Side-chain changes in a minibinder against a HigB family toxin

The target is a HigB family toxin from a type II toxin-antitoxin system: MHIVTEKHLNGASEQYSEAAKEVAAWRKIAKAARWRNFLEVRQVFKDADDVGGYVIFNIRQNRYRLITIIHYSREKDGRSTEGHIYIRSFLTHKQYDNRANWDRGVPR

The starting design is a minibinder of 88 residues: DKNEVEVFLKNKKNPEKAVTGYLERDGDKITLIPIEIFGKPAPQKDIEVELSKKDKKKVIKGIEKKEEVVFPLSVFAKYLLENYGVEV

This is the structural model for those sequences.
Amino acid sequence: MHIVTEKHLNGASEQYSEAAKEVAAWRKIAKAARWRNFLEVRQVFKDADDVGGYVIFNIRQNRYRLITIIHYSREKDGRSTEGHIYIRSFLTHKQYDNRANWDRGVPR
Amino acid sequence: DKNEVEVFLKNKKNPEKAVTGYLERDGDKITLIPIEIFGKPAPQKDIEVELSKKDKKKVIKGIEKKEEVVFPLSVFAKYLLENYGVEV
Repeated sequence: MHIVTEKHLNGASEQYSEAAKEVAAWRKIAKAARWRNFLEVRQVFKDADDVGGYVIFNIRQNRYRLITIIHYSREKDGRSTEGHIYIRSFLTHKQYDNRANWDRGVPR
Repeated sequence: DKNEVEVFLKNKKNPEKAVTGYLERDGDKITLIPIEIFGKPAPQKDIEVELSKKDKKKVIKGIEKKEEVVFPLSVFAKYLLENYGVEV
């Protein structure tokens, strides 16, 4: 998958140094993947959620949530697309419990 | 990756009515792929768009520089209405 907005992951690693190794592991797996649907995501990340068009990953077990939007790999013009992952937010569990922190209804 | 660029479609009167996404180029063909429409995830659609010569040059420059391009939302209004039923 092509990761859009990788700068948001860099910011997360700087702010939450204890998550940095697991963020790097997630990045490596996601870059190598060509997921066609959410079921394929869950085969790799069994605790991932699909909520309101967001795909949410757990980092450091339950301590952090990585909020993404995924455009899955598809057949287009006789070719398979790589797919895209947009990094929306990286939140603590407490921040994630307030839906307004990630499902904001505003453009950024 | 080398033929795409992030795009932001702004609305000066209603900043909340913005669209994020990317533009892909394949020769003379420009495709809009919305990510978020008015702050909500958009269903994935590949929308072929016809741009003015000036606007196409802006997209090409953004691709080359790897810099997000910004347009007024009105430039893409008909495509958003036709594909998502969204009024600008």

The site lies mainly on the target's β-strands. Val4, Tyr54, Ile69 and Tyr86 offer nonpolar and aromatic surface, while His2, His71 and His84 can both pack and hydrogen bond. Arg74, Lys76 and Arg88 supply positive charge, and the C-terminal loop adds Val106 and Pro107. The binder meets this surface with three strands and nearby loops. All structures and effects here are computed, by comparing predicted interfaces, and none is measured. Each variant is made from the reference, the best design so far, and judged against it.

1. Compared with the starting design, the binder carrying Lys29Glu/Glu68Tyr shows a loss of predicted affinity. Position 29 makes no consistent contact with either side chain. Glu68 forms a salt bridge with target Arg108, which the neutral tyrosine cannot keep, and binder Phe8 also loses its packing against that arginine. The lost charge pair is the likelier cause, though the changes are not tested apart.

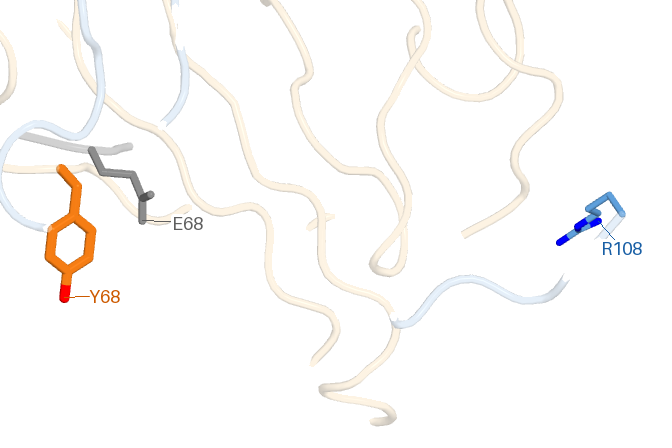
Glu68Tyr near target Arg108, with the old side chain gray, the new one orange and the target blue. In every panel, a dashed line is a polar contact in that particular model; some don't hold up in repeat predictions, and the text doesn't count them.

2. Gly39Tyr/Pro41Trp against the reference: a large advantage to the reference in predicted binding. Gly39 skims target Tyr54 and the C-terminal loop, while Pro41 rests on target Gly53, Tyr54 and Ile69. The variant cannot be placed reliably, so its contacts are unknown. Two bulky aromatics may be more than this binder loop can fit against the target.

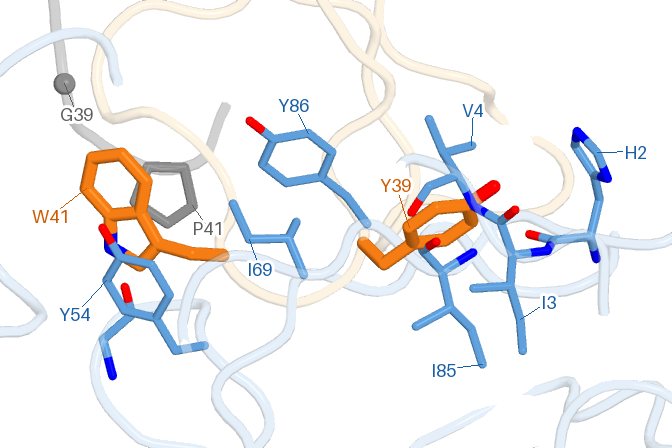
Gly39Tyr/Pro41Trp laid onto the reference pose, with target residues including Tyr54, Ile69 and Tyr86.

3. For Asp1Asn/Ile33Phe, predicted binding is up, and this variant becomes the reference. At the N-terminus, Asn1 packs against target His2, which the aspartate only grazes. Position 33, in the third strand, stays at the edge of target His71, but neighbouring binder Pro34 gains a backbone hydrogen bond to that histidine. Either change could be responsible.

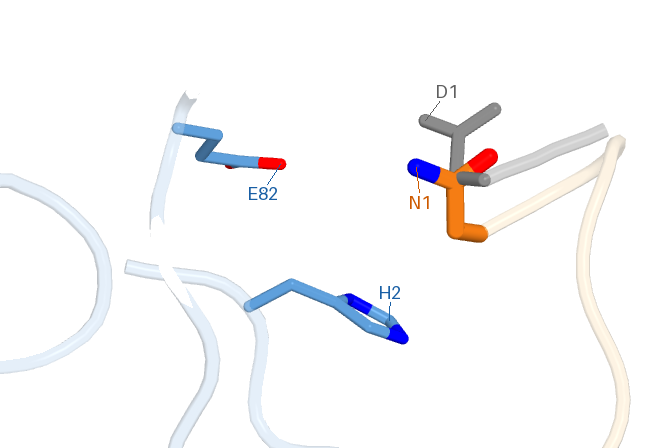
Asp1Asn with target His2 and Glu82.

4. The predicted effect of Glu6Asp/Pro41Ile on binding is positive, and both changes are kept. Each retains its target partners: Val4 for position 6, and Gly53, Tyr54 and Ile69 for position 41. Binder Thr20 and Ile35 gain packing on target Tyr86 and Val4 respectively, and binder Tyr22 moves its hydrogen bond from target His84 to His71. Hydrogen bonds from binder Glu4 to target His2 and from binder Pro34 to target His71 disappear. Better nonpolar packing may outweigh those losses.

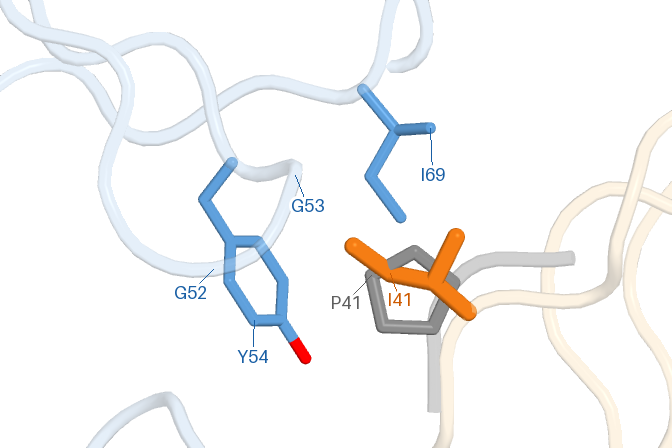
Pro41Ile with target Gly52, Gly53, Tyr54 and Ile69.

5. Consider Phe8His/Glu36Leu. It is predicted to hurt binding badly. His8 gives up the phenylalanine's contact with target Arg108. In the third strand, Leu36 still lies against target Ile69, Tyr86 and Arg88, but cannot make the glutamate's salt bridge to Arg88 or its hydrogen bond to target Tyr54. The missing carboxylate is a plausible cause, although position 8 may contribute.

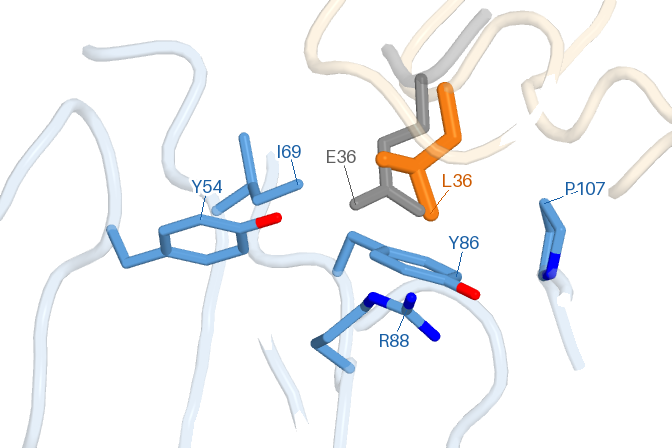
Glu36Leu with target Tyr54, Ile69, Tyr86 and Arg88.

6. Relative to the reference, Glu4Leu/Thr20Phe shows a large loss of predicted affinity. Leu4, in the first strand, cannot replace the glutamate's hydrogen bond to target His84. Phe20, in the second, meets target Tyr86 just as threonine does. New contacts from binder Asp6 to target Thr5 and binder Tyr22 to target His84 do not compensate. The cost could lie in the lost bond, the ring's bulk, or both.

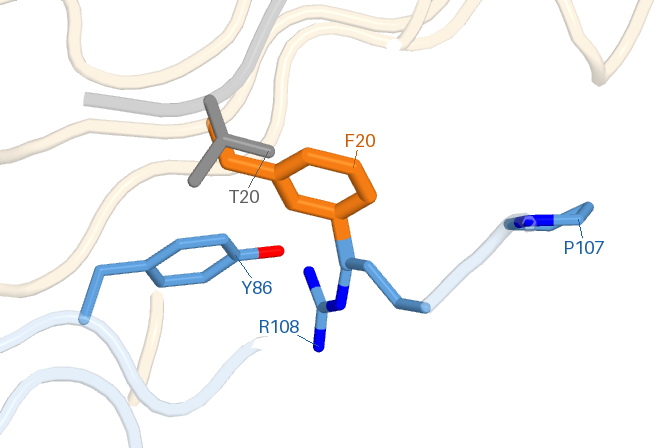
Thr20Phe with target Tyr86, Pro107 and Arg108.

7. Phe33Gln against the reference: the prediction strongly favors the reference. Phenylalanine only brushes target Arg74 and Lys76, glutamine only brushes target His71 and Arg74, and binder Tyr22 gains a hydrogen bond to target His84. These contacts do not explain the loss. The ring may instead support the binder's own fold.

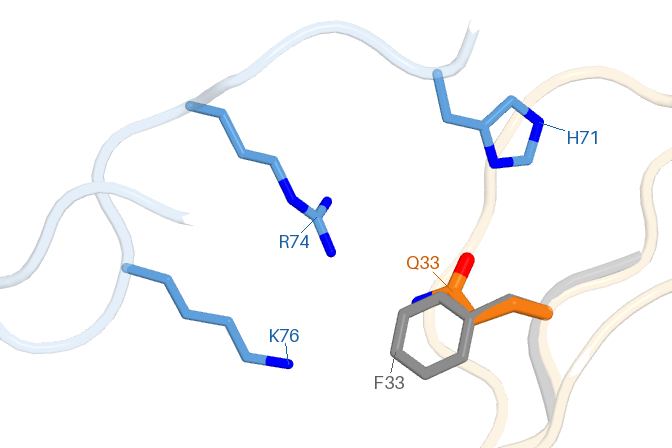
Phe33Gln with target His71, Arg74 and Lys76.

8. With Thr20Val, computed binding goes up, giving a new reference. Valine has nearly the shape of threonine, with a methyl in place of the hydroxyl. It keeps the contact with target Tyr86 and adds target Pro107, while binder Tyr22 gains packing against target His71. A compact, wholly nonpolar side chain appears to suit the tyrosine and proline rings.

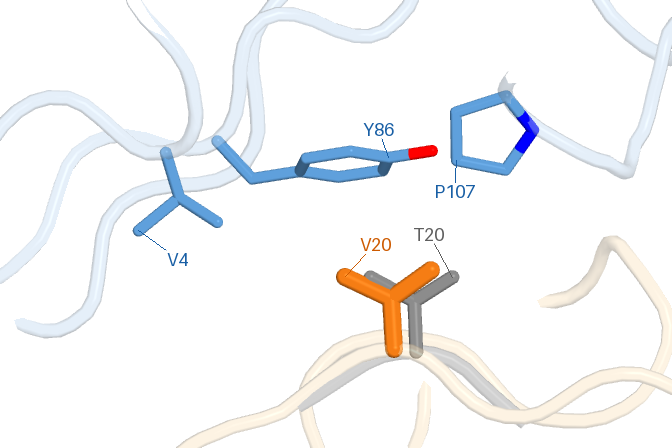
Thr20Val with target Val4, Tyr86 and Pro107.

9. The modelled effect of Glu4Arg/Tyr22His on binding is strongly negative. Arg4 trades the hydrogen bond to target His84 for packing on target His2 and a salt bridge to target Glu82. His22 engages target His84 but lacks the tyrosine's hold on target His71. The binder shifts, and its Asp6 and Glu24 lose their bonds to target His2 and Lys76. One new charge pair apparently cannot repay this disruption.

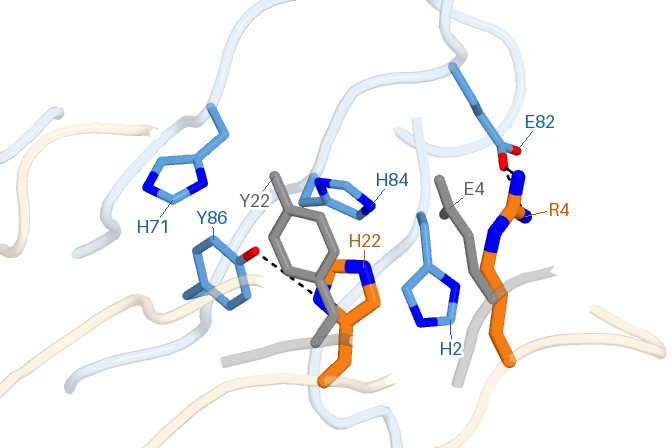
Glu4Arg/Tyr22His with target His2, His71, Glu82 and His84.

10. Take Glu16Trp/Gln44Ala. It is expected to weaken binding. Both positions are in loops. Trp16 settles against target Gly105, whereas glutamate scarcely reaches target Val106. Ala44 is too short to keep the glutamine's packing on target His71, and binder Tyr22 stops packing there too. Loosening the grip on that histidine may cost more than the tryptophan adds.

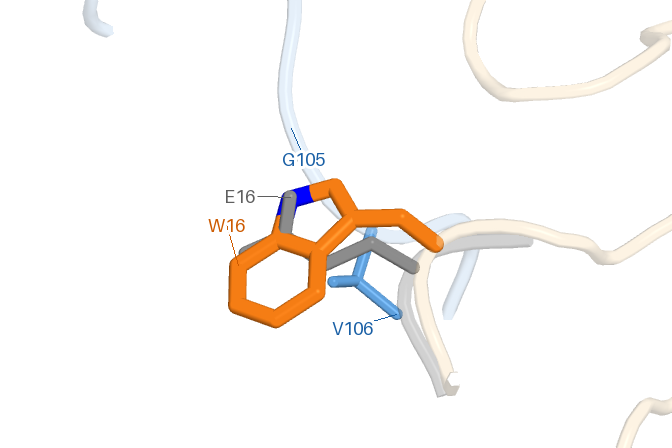
Glu16Trp with target Gly105 and Val106.

11. Compared with the reference, the binder carrying Tyr22Leu shows a steep drop in predicted affinity. Leucine finds packing on target His2, Val4 and His84, but both the hydrogen bond and the packing with target His71 go. Binder Asn1 and Glu4 gain bonds to target His2 as binder Asp6 loses its own, and binder Glu24 loses its salt bridge to target Lys76. This single change suggests that tyrosine's reach, ring and hydroxyl matter more than hydrophobicity alone.

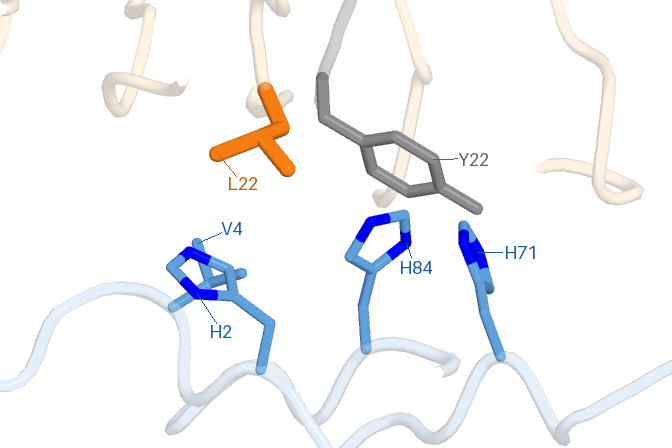
Tyr22Leu with target His2, Val4, His71 and His84.

12. Phe8Arg against the reference: roughly a tie in predicted binding, so the reference stays. In the reference, Phe8 makes only glancing contact with target Pro107, and arginine finds no lasting partner. Tolerance of such different chemistry suggests that this first-strand position now contributes little to the interface.

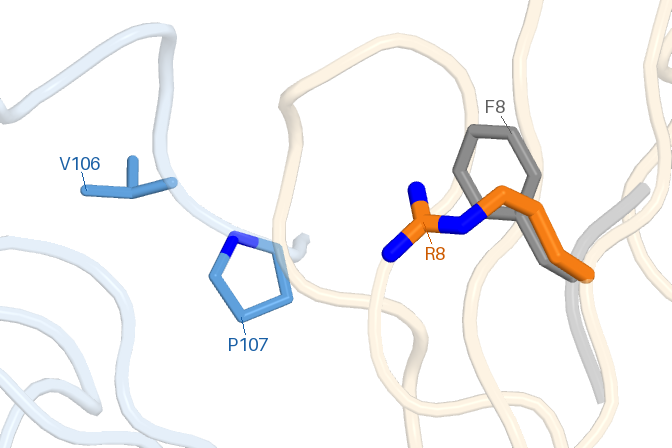
Phe8Arg with target Val106 and Pro107.

13. For Glu36Asn, predicted binding is sharply down. The shorter, neutral asparagine lies against target Ile69 and Tyr86 but loses the salt bridge and packing with target Arg88. Binder Tyr22 also lets go of target His71. Gains from binder Ile41 to target Val106 and binder Ala42 to target His71 do not make up for this. With no second change involved, the case for the charge pair grows stronger.

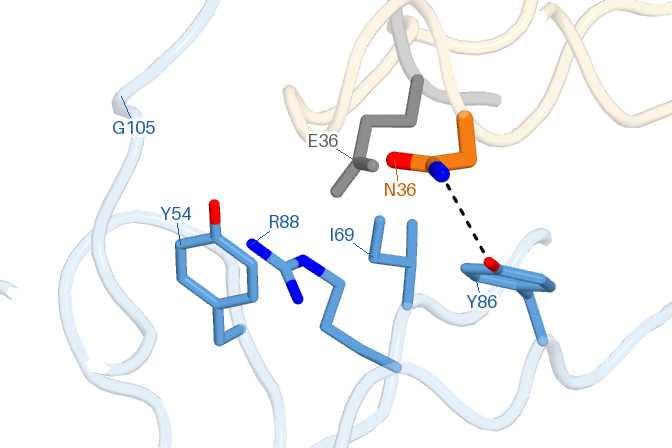
Glu36Asn with target Tyr54, Ile69, Tyr86 and Arg88.

14. The computed effect of Glu36Gln/Glu68Asn on binding is negative. Glutamine keeps glutamate's length and hydrogen bonds to target Tyr86 and Arg88, but forms no salt bridge. Glu68 by now only grazes target Thr5, and Asn68 has no consistent contact. The hydrogen bonds may partly replace the charge pair, which would explain a milder loss than with asparagine at position 36.

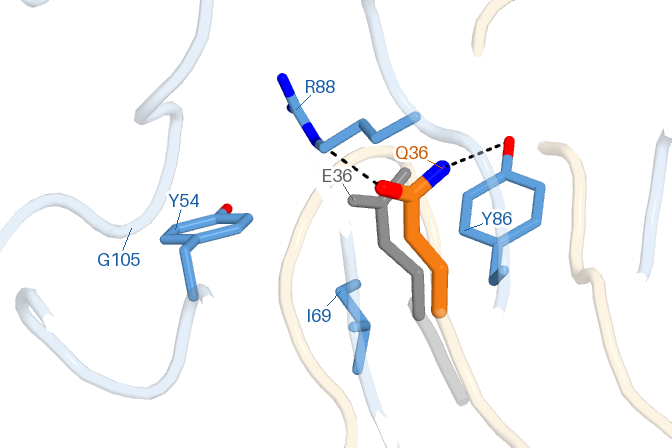
Glu36Gln with target Tyr54, Ile69, Tyr86 and Arg88.

15. Now consider Val20Ser/Ile41Pro. It is predicted to weaken binding greatly. The small, polar Ser20 keeps target Tyr86 but loses target Pro107. Pro41 touches the same target residues as isoleucine. Binder Tyr22 switches its hydrogen bond from target His71 to His84, and binder Glu24 parts from target Lys76, although binder Gly39 and Lys40 gain hydrogen bonds. Both changes remove nonpolar surface, a likely cost that cannot be divided between them.

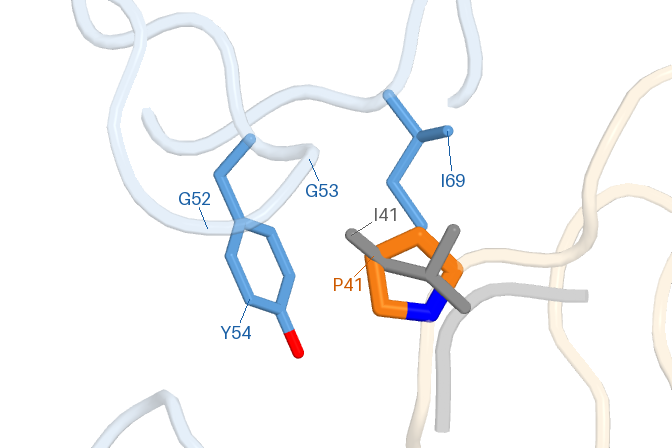
Ile41Pro with target Gly52, Gly53, Tyr54 and Ile69.

16. Relative to the reference, Glu36Asp/Gly39His shows a large loss of modelled affinity. Asp36 keeps the salt bridge to target Arg88 but no longer packs against it. Where glycine makes only faint contacts, His39 adds a backbone hydrogen bond to target Arg88 and leans on target Arg104. The binder moves, and its Tyr22 loses packing on target His71. Either the shorter acid or the added bulk in the loop could be at fault.

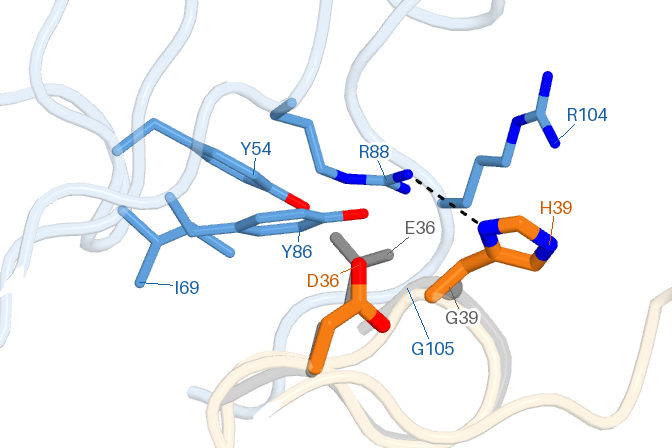
Glu36Asp/Gly39His with target Tyr54, Tyr86, Arg88 and Arg104.

The best design overall is variant 8, which carries Asp1Asn/Glu6Asp/Thr20Val/Ile33Phe/Pro41Ile. It is predicted to bind far better than the starting design, and its interface is modelled with confidence.

Its sequence is: NKNEVDVFLKNKKNPEKAVVGYLERDGDKITLFPIEIFGKIAPQKDIEVELSKKDKKKVIKGIEKKEEVVFPLSVFAKYLLENYGVEV

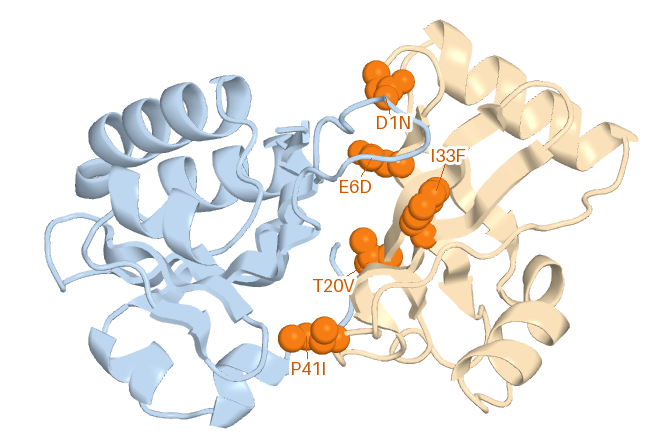
The final complex, with the target pale blue, the binder pale orange and the side chains that differ from the start as orange spheres.

The predictions favor a binder that combines snug nonpolar packing with precisely placed polar groups. The clearest preferences are for glutamate at binder position 36, with the charge and length to pair with and lie along target Arg88, and tyrosine at 22, spanning target His71 and His84. Position 20 favors a compact nonpolar residue, valine, against target Tyr86 and Pro107. Binder Ile35 and Ile41 cover the patch around target Ile69, though the former is never varied and the latter never alone. Phenylalanine is much preferred to glutamine at 33, despite making little contact.

Around this centre, the best model places binder Glu4 and Asp6 on target His84 and His2, binder Gln44 on target His71, and binder Glu24 and Asp46 by the target's basic Arg74 and Lys76 loop. Binder position 8 appears permissive. The predictions argue against neutralizing Glu36 or shortening Tyr22 and, less certainly because the changes come in pairs, against replacing Glu4 or adding bulky rings at 20, 39 or 41. New contacts at the rim do not appear to repay weakened contacts with target Arg88 and His71.